# Fitting an antibody Fv to an ArsR/SmtB family transcription factor

A site that mixes charged side chains, nonpolar surface and exposed loop backbone asks a binder to pair charges, cover hydrocarbon and satisfy hydrogen bonds all at once. An ArsR/SmtB family transcription factor from Neorhizobium galegae posed this problem for an antibody Fv. Every structure and binding effect described here was predicted by computation, not measured.

Target sequence: MTREFTFNAEKALARLELMSHPARYQVLEMVSGRELDVKTLVAAVGLKQSALSQHLKKLRDAGLVETRRDRQTIFYSCRDEAVGKILKTLSSLRSLRRIRS

Starting design: VH: DVQLQESGPSLVKPSQTLSLTCSVTGDSITRHESSWIRKFPGNRLEYMGYVDSKTEDYYNPSLKSRISITRDTSKNQYYLDLNSVTTEDTATYYCANGIPDYWGQGTLVTVSA VL: DIVLTQSPATLSVTPGNSVSLSCRASQSVSNFLHWYQQKSHESPRLLIKFASVLESGIPSRFSGSGSGTDFTLSINSVETEDFGMYFCQQDRYSPYTFGGGTKLEIK

A model of the two together, with the target as the first chain:
Amino acid sequence: MTREFTFNAEKALARLELMSHPARYQVLEMVSGRELDVKTLVAAVGLKQSALSQHLKKLRDAGLVETRRDRQTIFYSCRDEAVGKILKTLSSLRSLRRIRS
Amino acid sequence: DVQLQESGPSLVKPSQTLSLTCSVTGDSITRHESSWIRKFPGNRLEYMGYVDSKTEDYYNPSLKSRISITRDTSKNQYYLDLNSVTTEDTATYYCANGIPDYWGQGTLVTVSA
Amino acid sequence: DIVLTQSPATLSVTPGNSVSLSCRASQSVSNFLHWYQQKSHESPRLLIKFASVLESGIPSRFSGSGSGTDFTLSINSVETEDFGMYFCQQDRYSPYTFGGGTKLEIK
């Protein structure tokens, strides 16, 4: 039986590259732990729908989000556990502050 | 459409475990994060945590050593267990879904000797 | 922890008039701020999500604005059914926190 590593640096780097764009990062933050429809994403992100659709496509194609259709409504949710862990880690960090003199 | 209802004891003694059930109708609990929120006397709300089938769970750090949220998909129910309660855990407990956009009716739990 | 400060604590208004409720965050939460209404003996109800997105089924007299640290819930032409408690909530940073609430009451 061949031992396999569970970590893949190439996959990890691809994930980070997708997350680095401000719009995609915001989408992932919004759908982490919840399911949101496209109308809500468009309204909250503040991009034109066509621009947001291109970002959503990149996230879907990479498997970081998934969709569900309910009648005429499409819902997005985060599919990737590693993205969830990264987001929680980043959200626990604090911004550097000026040191008071 | 989607309805949530809390059930469980209204009185719990200090040091015991508070256990509540949320019964969900109108949709599957696997479609939504399953959360608990509580309201203390004096109108202070606290987000306790959620579990989700697709991403990592969330627990409020102040409760992380005492809280557990679990699900039973066959019954479409999820549960809160809060260990080692004190009188400071007296509150109205809500189960909730989404942002949350859906809330249960709430159940008052009093922790008293 | 991010503190959400709601003001005023109590707001008295005659039905038909318009009001604005304030929520100020101790540090930026971007647009990850949500508004809830809670009437006596009822559960909270989501009004506004992500600072400005009206929840389905909520009357259009409710609106939200702001981003970062300063947020406003506006109610145009307050109706008698609008009296109660209003809470803001952020879920950008752990721990997720609520504001202390504003009580909207009849003048």

The prefixes H: and L: mark the binder's heavy and light chains, and unprefixed residues belong to the target. Numbering is sequential along each chain. Each design was made from the incumbent, the best design up to that point.

1. The first design put serine in place of H:Arg31, phenylalanine in place of H:Tyr50 and glycine in place of L:Arg92, and was predicted to fall far below the starting design. No reliable complex emerged. Removing H:Arg31 could have eased repulsion from Arg68, but removing L:Arg92 sacrificed a salt bridge to Glu29. The changes were discarded.

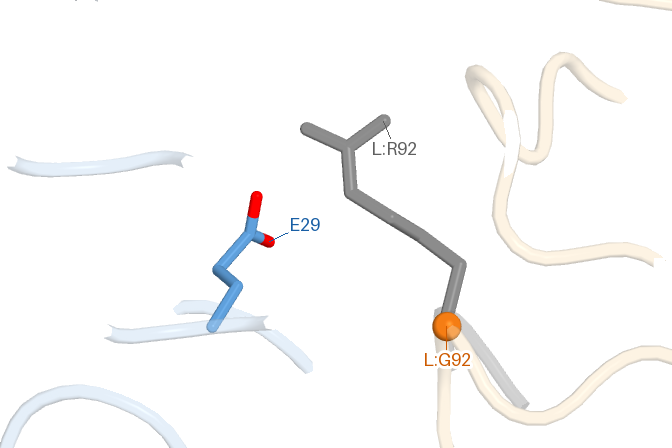
Glycine in place of L:Arg92 near Glu29, overlaid on the earlier pose, with the old side chain gray, the new residue orange and the target blue. Each close-up shows one of several predicted models, with close polar atoms joined by dashes; the text goes by what most predictions agree on, which may be fewer bonds.

2. Introduced together, asparagine in place of H:His32, tyrosine in place of H:Glu33 and arginine in place of H:Lys54 greatly improved predicted affinity. Where histidine had made no steady contact, H:Asn32 lay against Arg34 and hydrogen-bonded to the Glu35 backbone. H:Tyr33 added backbone bonds at Ser32 and Gly33, while H:Arg54 kept the salt bridge to Glu66 and reached Arg79. Satisfying the loop's backbone plausibly helped, and this design became the incumbent.

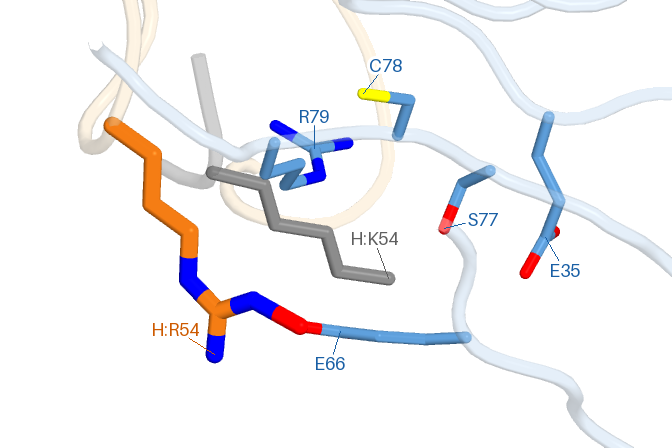
Arginine in place of H:Lys54, with Glu66, Ser77 and Arg79.

3. The variant with threonine in place of H:Ser53, valine in place of H:Ile99 and isoleucine in place of L:Phe50 was predicted to perform far worse than the incumbent. It could not be placed with confidence. The original heavy-chain residues had only grazed the target, whereas L:Phe50 had covered Met30, Leu36, Thr40 and Ala44, making the lost ring the likeliest cause.

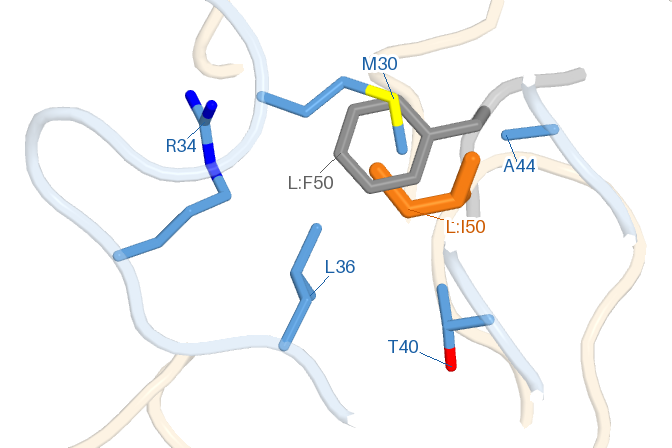
Isoleucine in place of L:Phe50, with Met30, Leu36, Thr40 and Ala44.

4. When the incumbent received tyrosine in place of H:Arg54 and leucine in place of both L:Phe32 and L:Phe50, predicted binding declined steeply. The binding mode became uncertain. The changes removed the charge paired with Glu66 and the rings on either side of Met30, and their costs could not be separated.

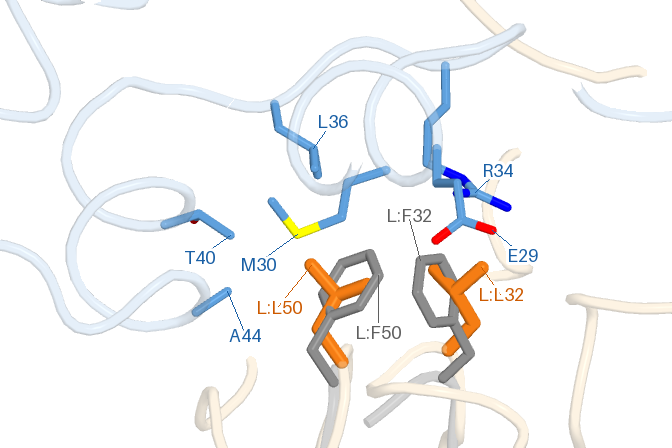
Leucine in place of L:Phe32 and L:Phe50, with Glu29, Met30 and Leu36.

5. The expected effect of isoleucine in place of H:Asn32 and histidine in place of L:Tyr93 was weaker binding. Isoleucine, with no polar side-chain group, lost the bond to the Glu35 backbone and merely brushed Arg79. Histidine scarcely reached Ser91 and Arg94, against which tyrosine had rested.

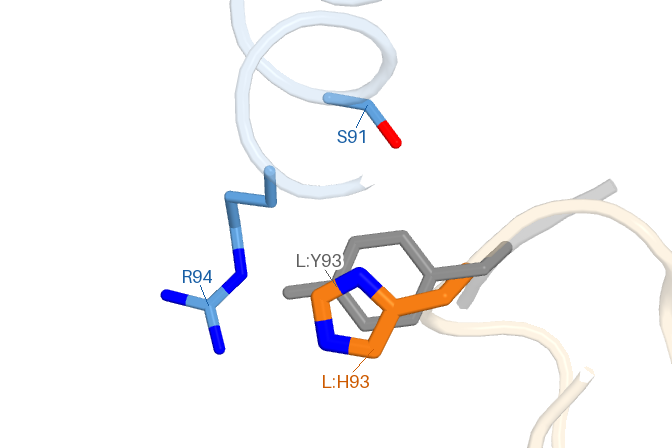
Histidine in place of L:Tyr93, with Ser91 and Arg94.

6. Valine in place of H:Asn32, with asparagine in place of H:Tyr33, seemed to help modelled binding. Valine gave up the Glu35 backbone bond but sat against Arg34 and Glu35, while H:Asn33 directed its side-chain bond to the backbone of Gly33 instead of Ser32. H:Ile99 and L:Phe50 also closed onto Arg34, so a snugger fit may have offset lost polar contacts. This design became the incumbent.

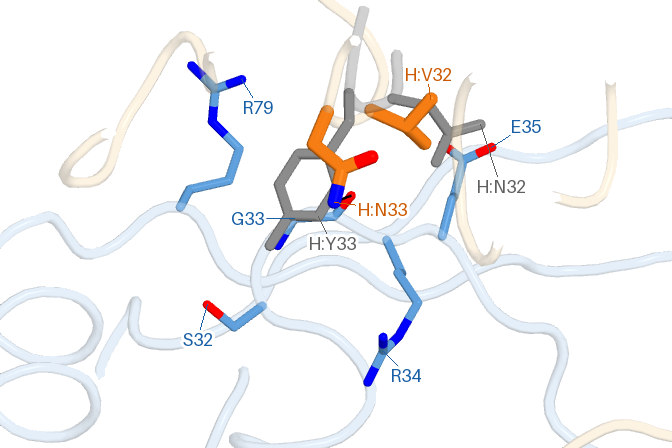
Valine in place of H:Asn32 and asparagine in place of H:Tyr33, with Gly33, Arg34 and Glu35.

7. The set of tyrosine in place of H:Asp52 and valine in place of both H:Thr55 and H:Ile99 roughly matched the incumbent in predicted binding. Tyrosine bonded to the Cys78 backbone and H:Val55 traded Gly84 for Glu81 and Lys85, but the shorter H:Val99 drew back from Arg34. Gains and losses apparently cancelled, and the incumbent stayed.

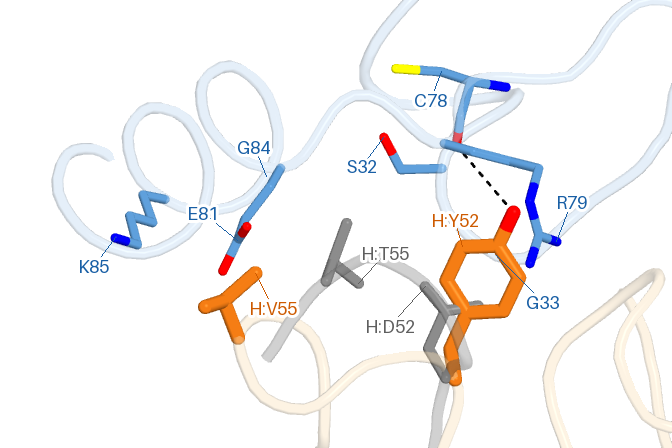
Valine in place of H:Thr55 and tyrosine in place of H:Asp52, with Gly33, Cys78, Glu81 and Lys85.

8. Introduced into the binder, leucine in place of H:Val32 and glutamine in place of L:Asp91 compromised computed affinity. Leucine kept only a glancing contact with Glu35. Neutral glutamine reduced the salt bridge with Arg34 to a hydrogen bond, probably a poorer match for a positive charge.

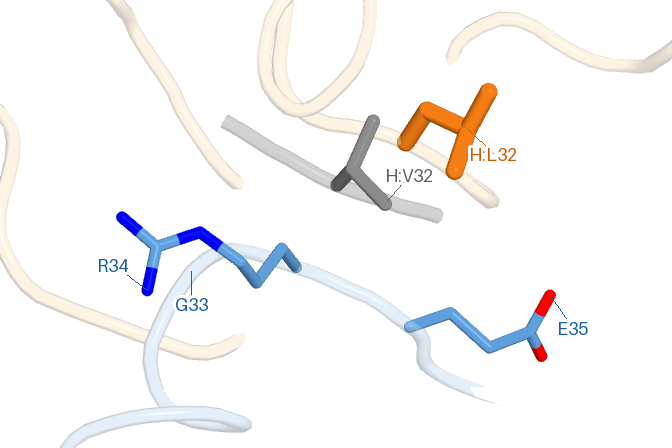
Leucine in place of H:Val32, with Gly33, Arg34 and Glu35.

9. Against the target, the variant with tyrosine in place of H:Asn33, aspartate in place of L:Lys49 and alanine in place of L:Tyr93 was predicted to perform far worse than the incumbent. L:Lys49 had touched Thr40 and L:Tyr93 had touched Arg94. Shortening both and reversing a charge may have been costly, but there was no trustworthy pose to check.

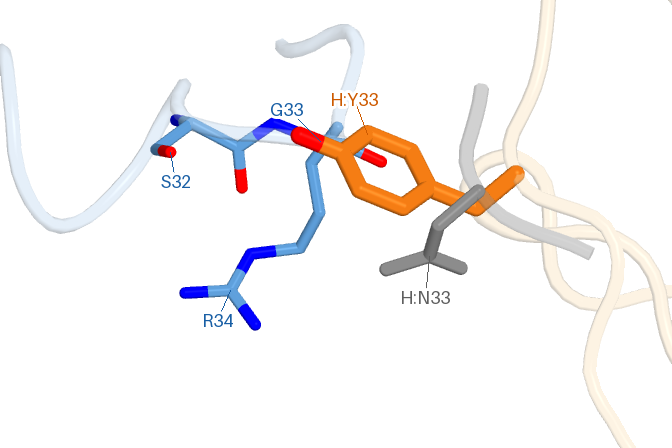
Tyrosine in place of H:Asn33, overlaid on the earlier pose, with Ser32, Gly33 and Arg34.

10. When the incumbent took asparagine in place of H:Val32 and glutamate in place of H:Asp101, predicted binding improved. Asparagine restored the bond to the Glu35 backbone, and H:Tyr50 and H:Asp52 settled against Gly33. Neither acid at H:101 contacted the target steadily, though an indirect contribution remained possible. Both changes were carried forward.

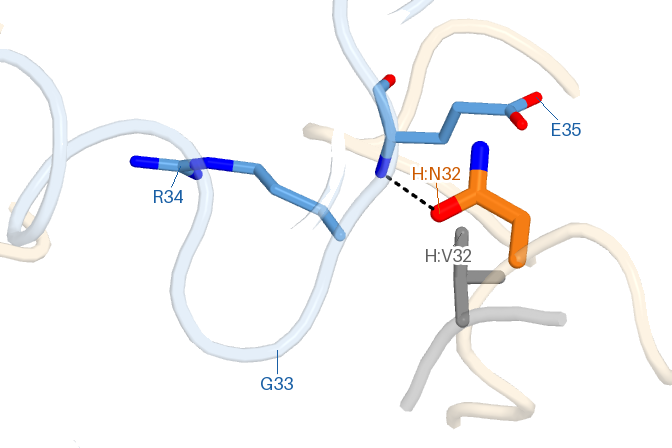
Asparagine in place of H:Val32, with Gly33, Arg34 and Glu35.

11. The expected effect of tryptophan in place of L:Phe32, serine in place of L:Phe50 and leucine in place of L:Tyr93 was much weaker binding. No dependable pose was found. Small, polar serine was unlikely to cover the patch around Met30 and Leu36 as phenylalanine had, and tryptophan may have crowded Glu29 and Met30.

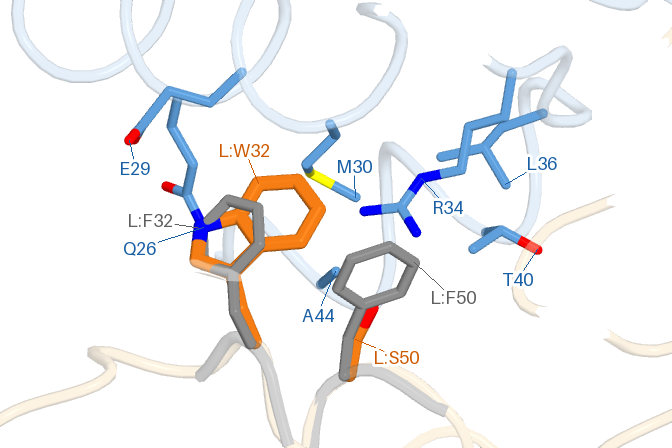
Serine in place of L:Phe50 and tryptophan in place of L:Phe32, overlaid on the earlier pose, with Glu29, Met30 and Leu36.

12. Tyrosine in place of H:Asn33, with phenylalanine in place of L:Tyr93, seemed to hurt modelled binding badly. Tyrosine bonded to the backbone of Ser32 instead of Gly33, and H:Tyr50 and H:Thr55 lost their hold on Gly33. Phenylalanine kept the Ser91 contact and added Arg94. These modest shifts did not explain so large a loss.

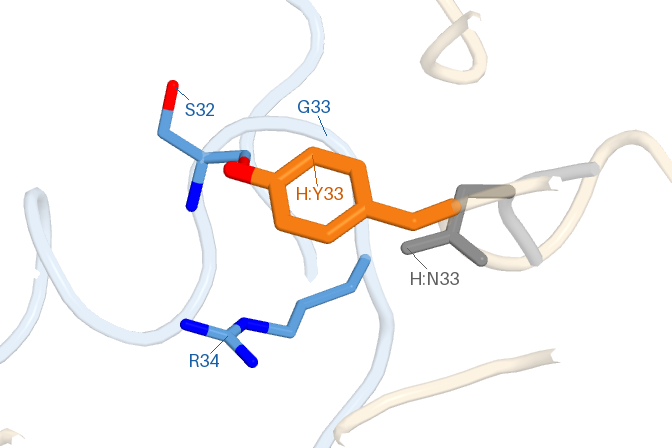
Tyrosine in place of H:Asn33, with Ser32, Gly33 and Arg34.

13. The pairing of tryptophan in place of H:Arg54 and tyrosine in place of H:Ile99 was predicted to underperform the incumbent by a wide margin. Tryptophan leaned on Arg79 but forfeited the Glu66 salt bridge, and H:Asn32 lost its bond to Glu35. Tyrosine reached Arg34 as well as Leu36, but the added aromatic surface apparently could not compensate.

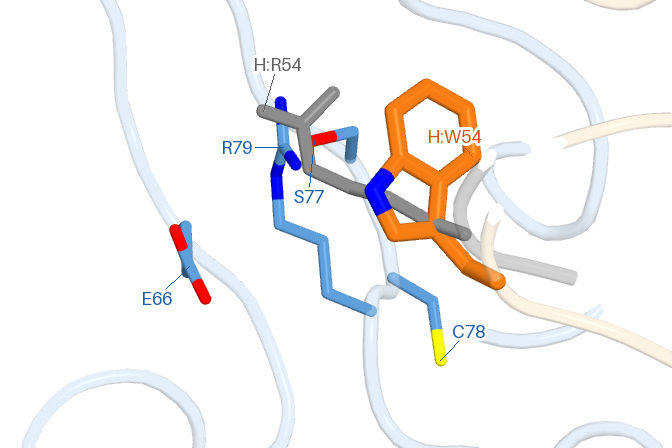
Tryptophan in place of H:Arg54, with Glu66 and Arg79.

14. Introduced together, tyrosine in place of H:Asn33 and phenylalanine in place of both L:Tyr93 and L:Ser94 improved predicted affinity, giving a new incumbent. H:Tyr33 bonded to the Ser32 backbone and lay across Gly33 and Arg34, while the backbones of H:Ser53 and H:Thr30 gained bonds to Gly33 and Arg79, respectively. Only L:Phe94 distinguished this design from design 12, so it accounted for the reversal in this background. Yet it merely grazed Arg94, which suggested an indirect effect, perhaps on how the Fv was seated.

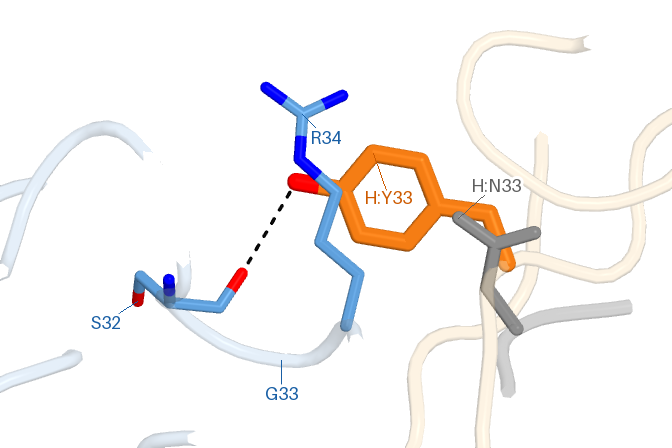
Tyrosine in place of H:Asn33, beside Ser32, Gly33 and Arg34.

15. The variant with histidine in place of H:Tyr33 and tyrosine in place of L:Phe94 was predicted to perform worse than the incumbent. Histidine stayed on Gly33 but lost Ser32 and Arg34, and H:Ser53 lost its bonds to Gly33. A new contact between L:Tyr94 and Lys88 seemingly did not make up the difference.

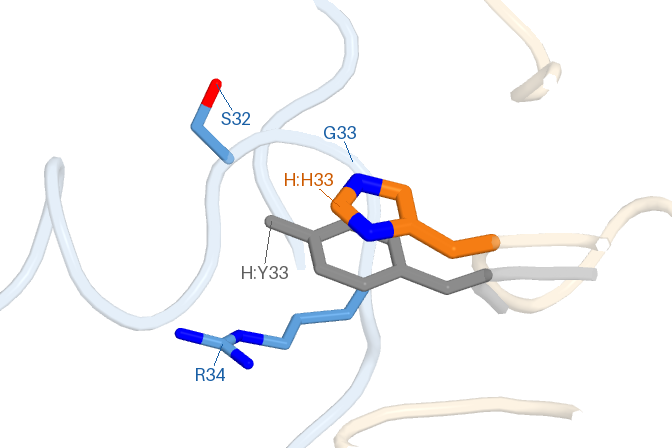
Histidine in place of H:Tyr33, with Ser32, Gly33 and Arg34.

16. When the incumbent received glycine in place of H:Tyr33 and proline in place of L:Arg92, computed binding declined. The new residues made backbone hydrogen bonds to Gly33 and Ser91, respectively. These were probably a poor exchange for the tyrosine's contacts along the loop and the arginine's salt bridge to Glu29.

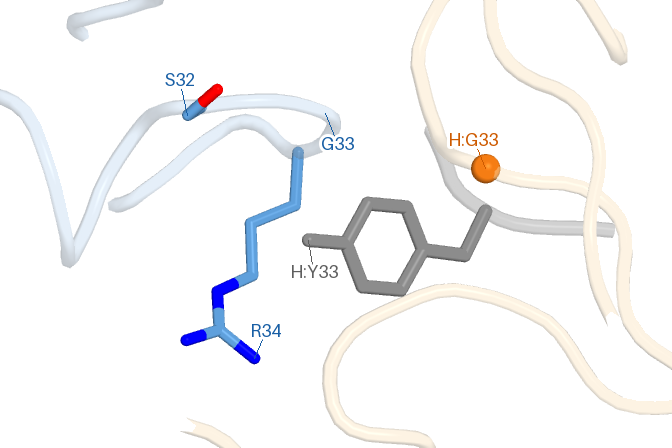
Glycine in place of H:Tyr33, with Ser32, Gly33 and Arg34.

17. The expected effect of tryptophan in place of H:Tyr33 and valine in place of L:Phe50 was much weaker binding. Tryptophan kept Ser32 and Arg34 but left Gly33, and H:Arg54 lost its bonds to the Arg79 and Asp80 backbone. Valine still met Thr40 and Ala44 but fell short of Met30 and Leu36, consistent with a need for a broad ring there.

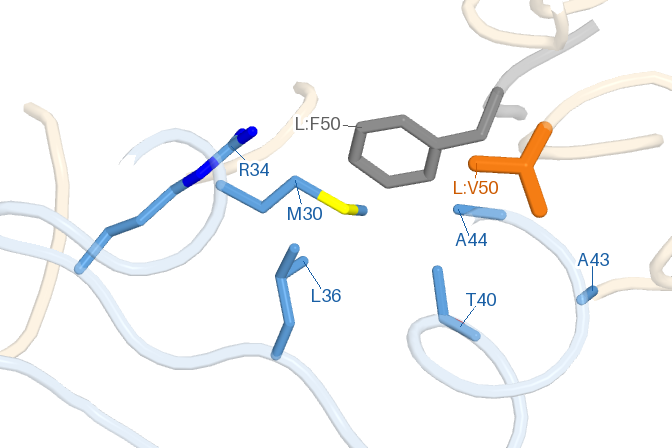
Valine in place of L:Phe50, with Met30, Leu36, Thr40 and Ala44.

Design 14 was the best overall, with a confidently modelled interface and predicted binding far better than at the start. It carried asparagine in place of H:His32, tyrosine in place of H:Glu33, arginine in place of H:Lys54, glutamate in place of H:Asp101, and phenylalanine in place of both L:Tyr93 and L:Ser94.

Final design: VH: DVQLQESGPSLVKPSQTLSLTCSVTGDSITRNYSSWIRKFPGNRLEYMGYVDSRTEDYYNPSLKSRISITRDTSKNQYYLDLNSVTTEDTATYYCANGIPEYWGQGTLVTVSA VL: DIVLTQSPATLSVTPGNSVSLSCRASQSVSNFLHWYQQKSHESPRLLIKFASVLESGIPSRFSGSGSGTDFTLSINSVETEDFGMYFCQQDRFFPYTFGGGTKLEIK

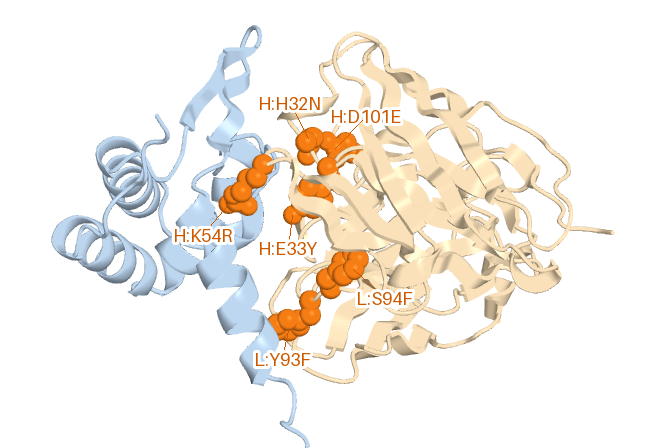
The whole final complex, with the target pale blue, the binder pale orange and side chains that differ from the start as orange spheres.

On the light chain, the predictions favored phenylalanine at L:50, spanning Met30, Leu36, Thr40 and Ala44, with L:Phe32 alongside. Complementary charges bordered this patch: L:Asp91 with Arg34, L:Arg92 with Glu29 and L:Lys49 with Asp37.

On the heavy chain, they favored residues fitted to the loop from Ser32 to Glu35. That meant a compact asparagine or valine at H:32, and asparagine or tyrosine at H:33 to bond to the backbone. Arginine suited H:54, where it could pair with Glu66 or, as in the final design, bond to the backbone from Cys78 to Asp80. Context mattered, since H:Tyr33 with L:Phe93 was favored only once L:Phe94 joined them.

The predictions disfavored designs with a nonaromatic residue at L:50, an aromatic at H:54, leucine or isoleucine at H:32, or a lost light-chain charge partner. Each of those changes came with others, so these cautions remain inferences, the best supported being to keep the ring at L:50.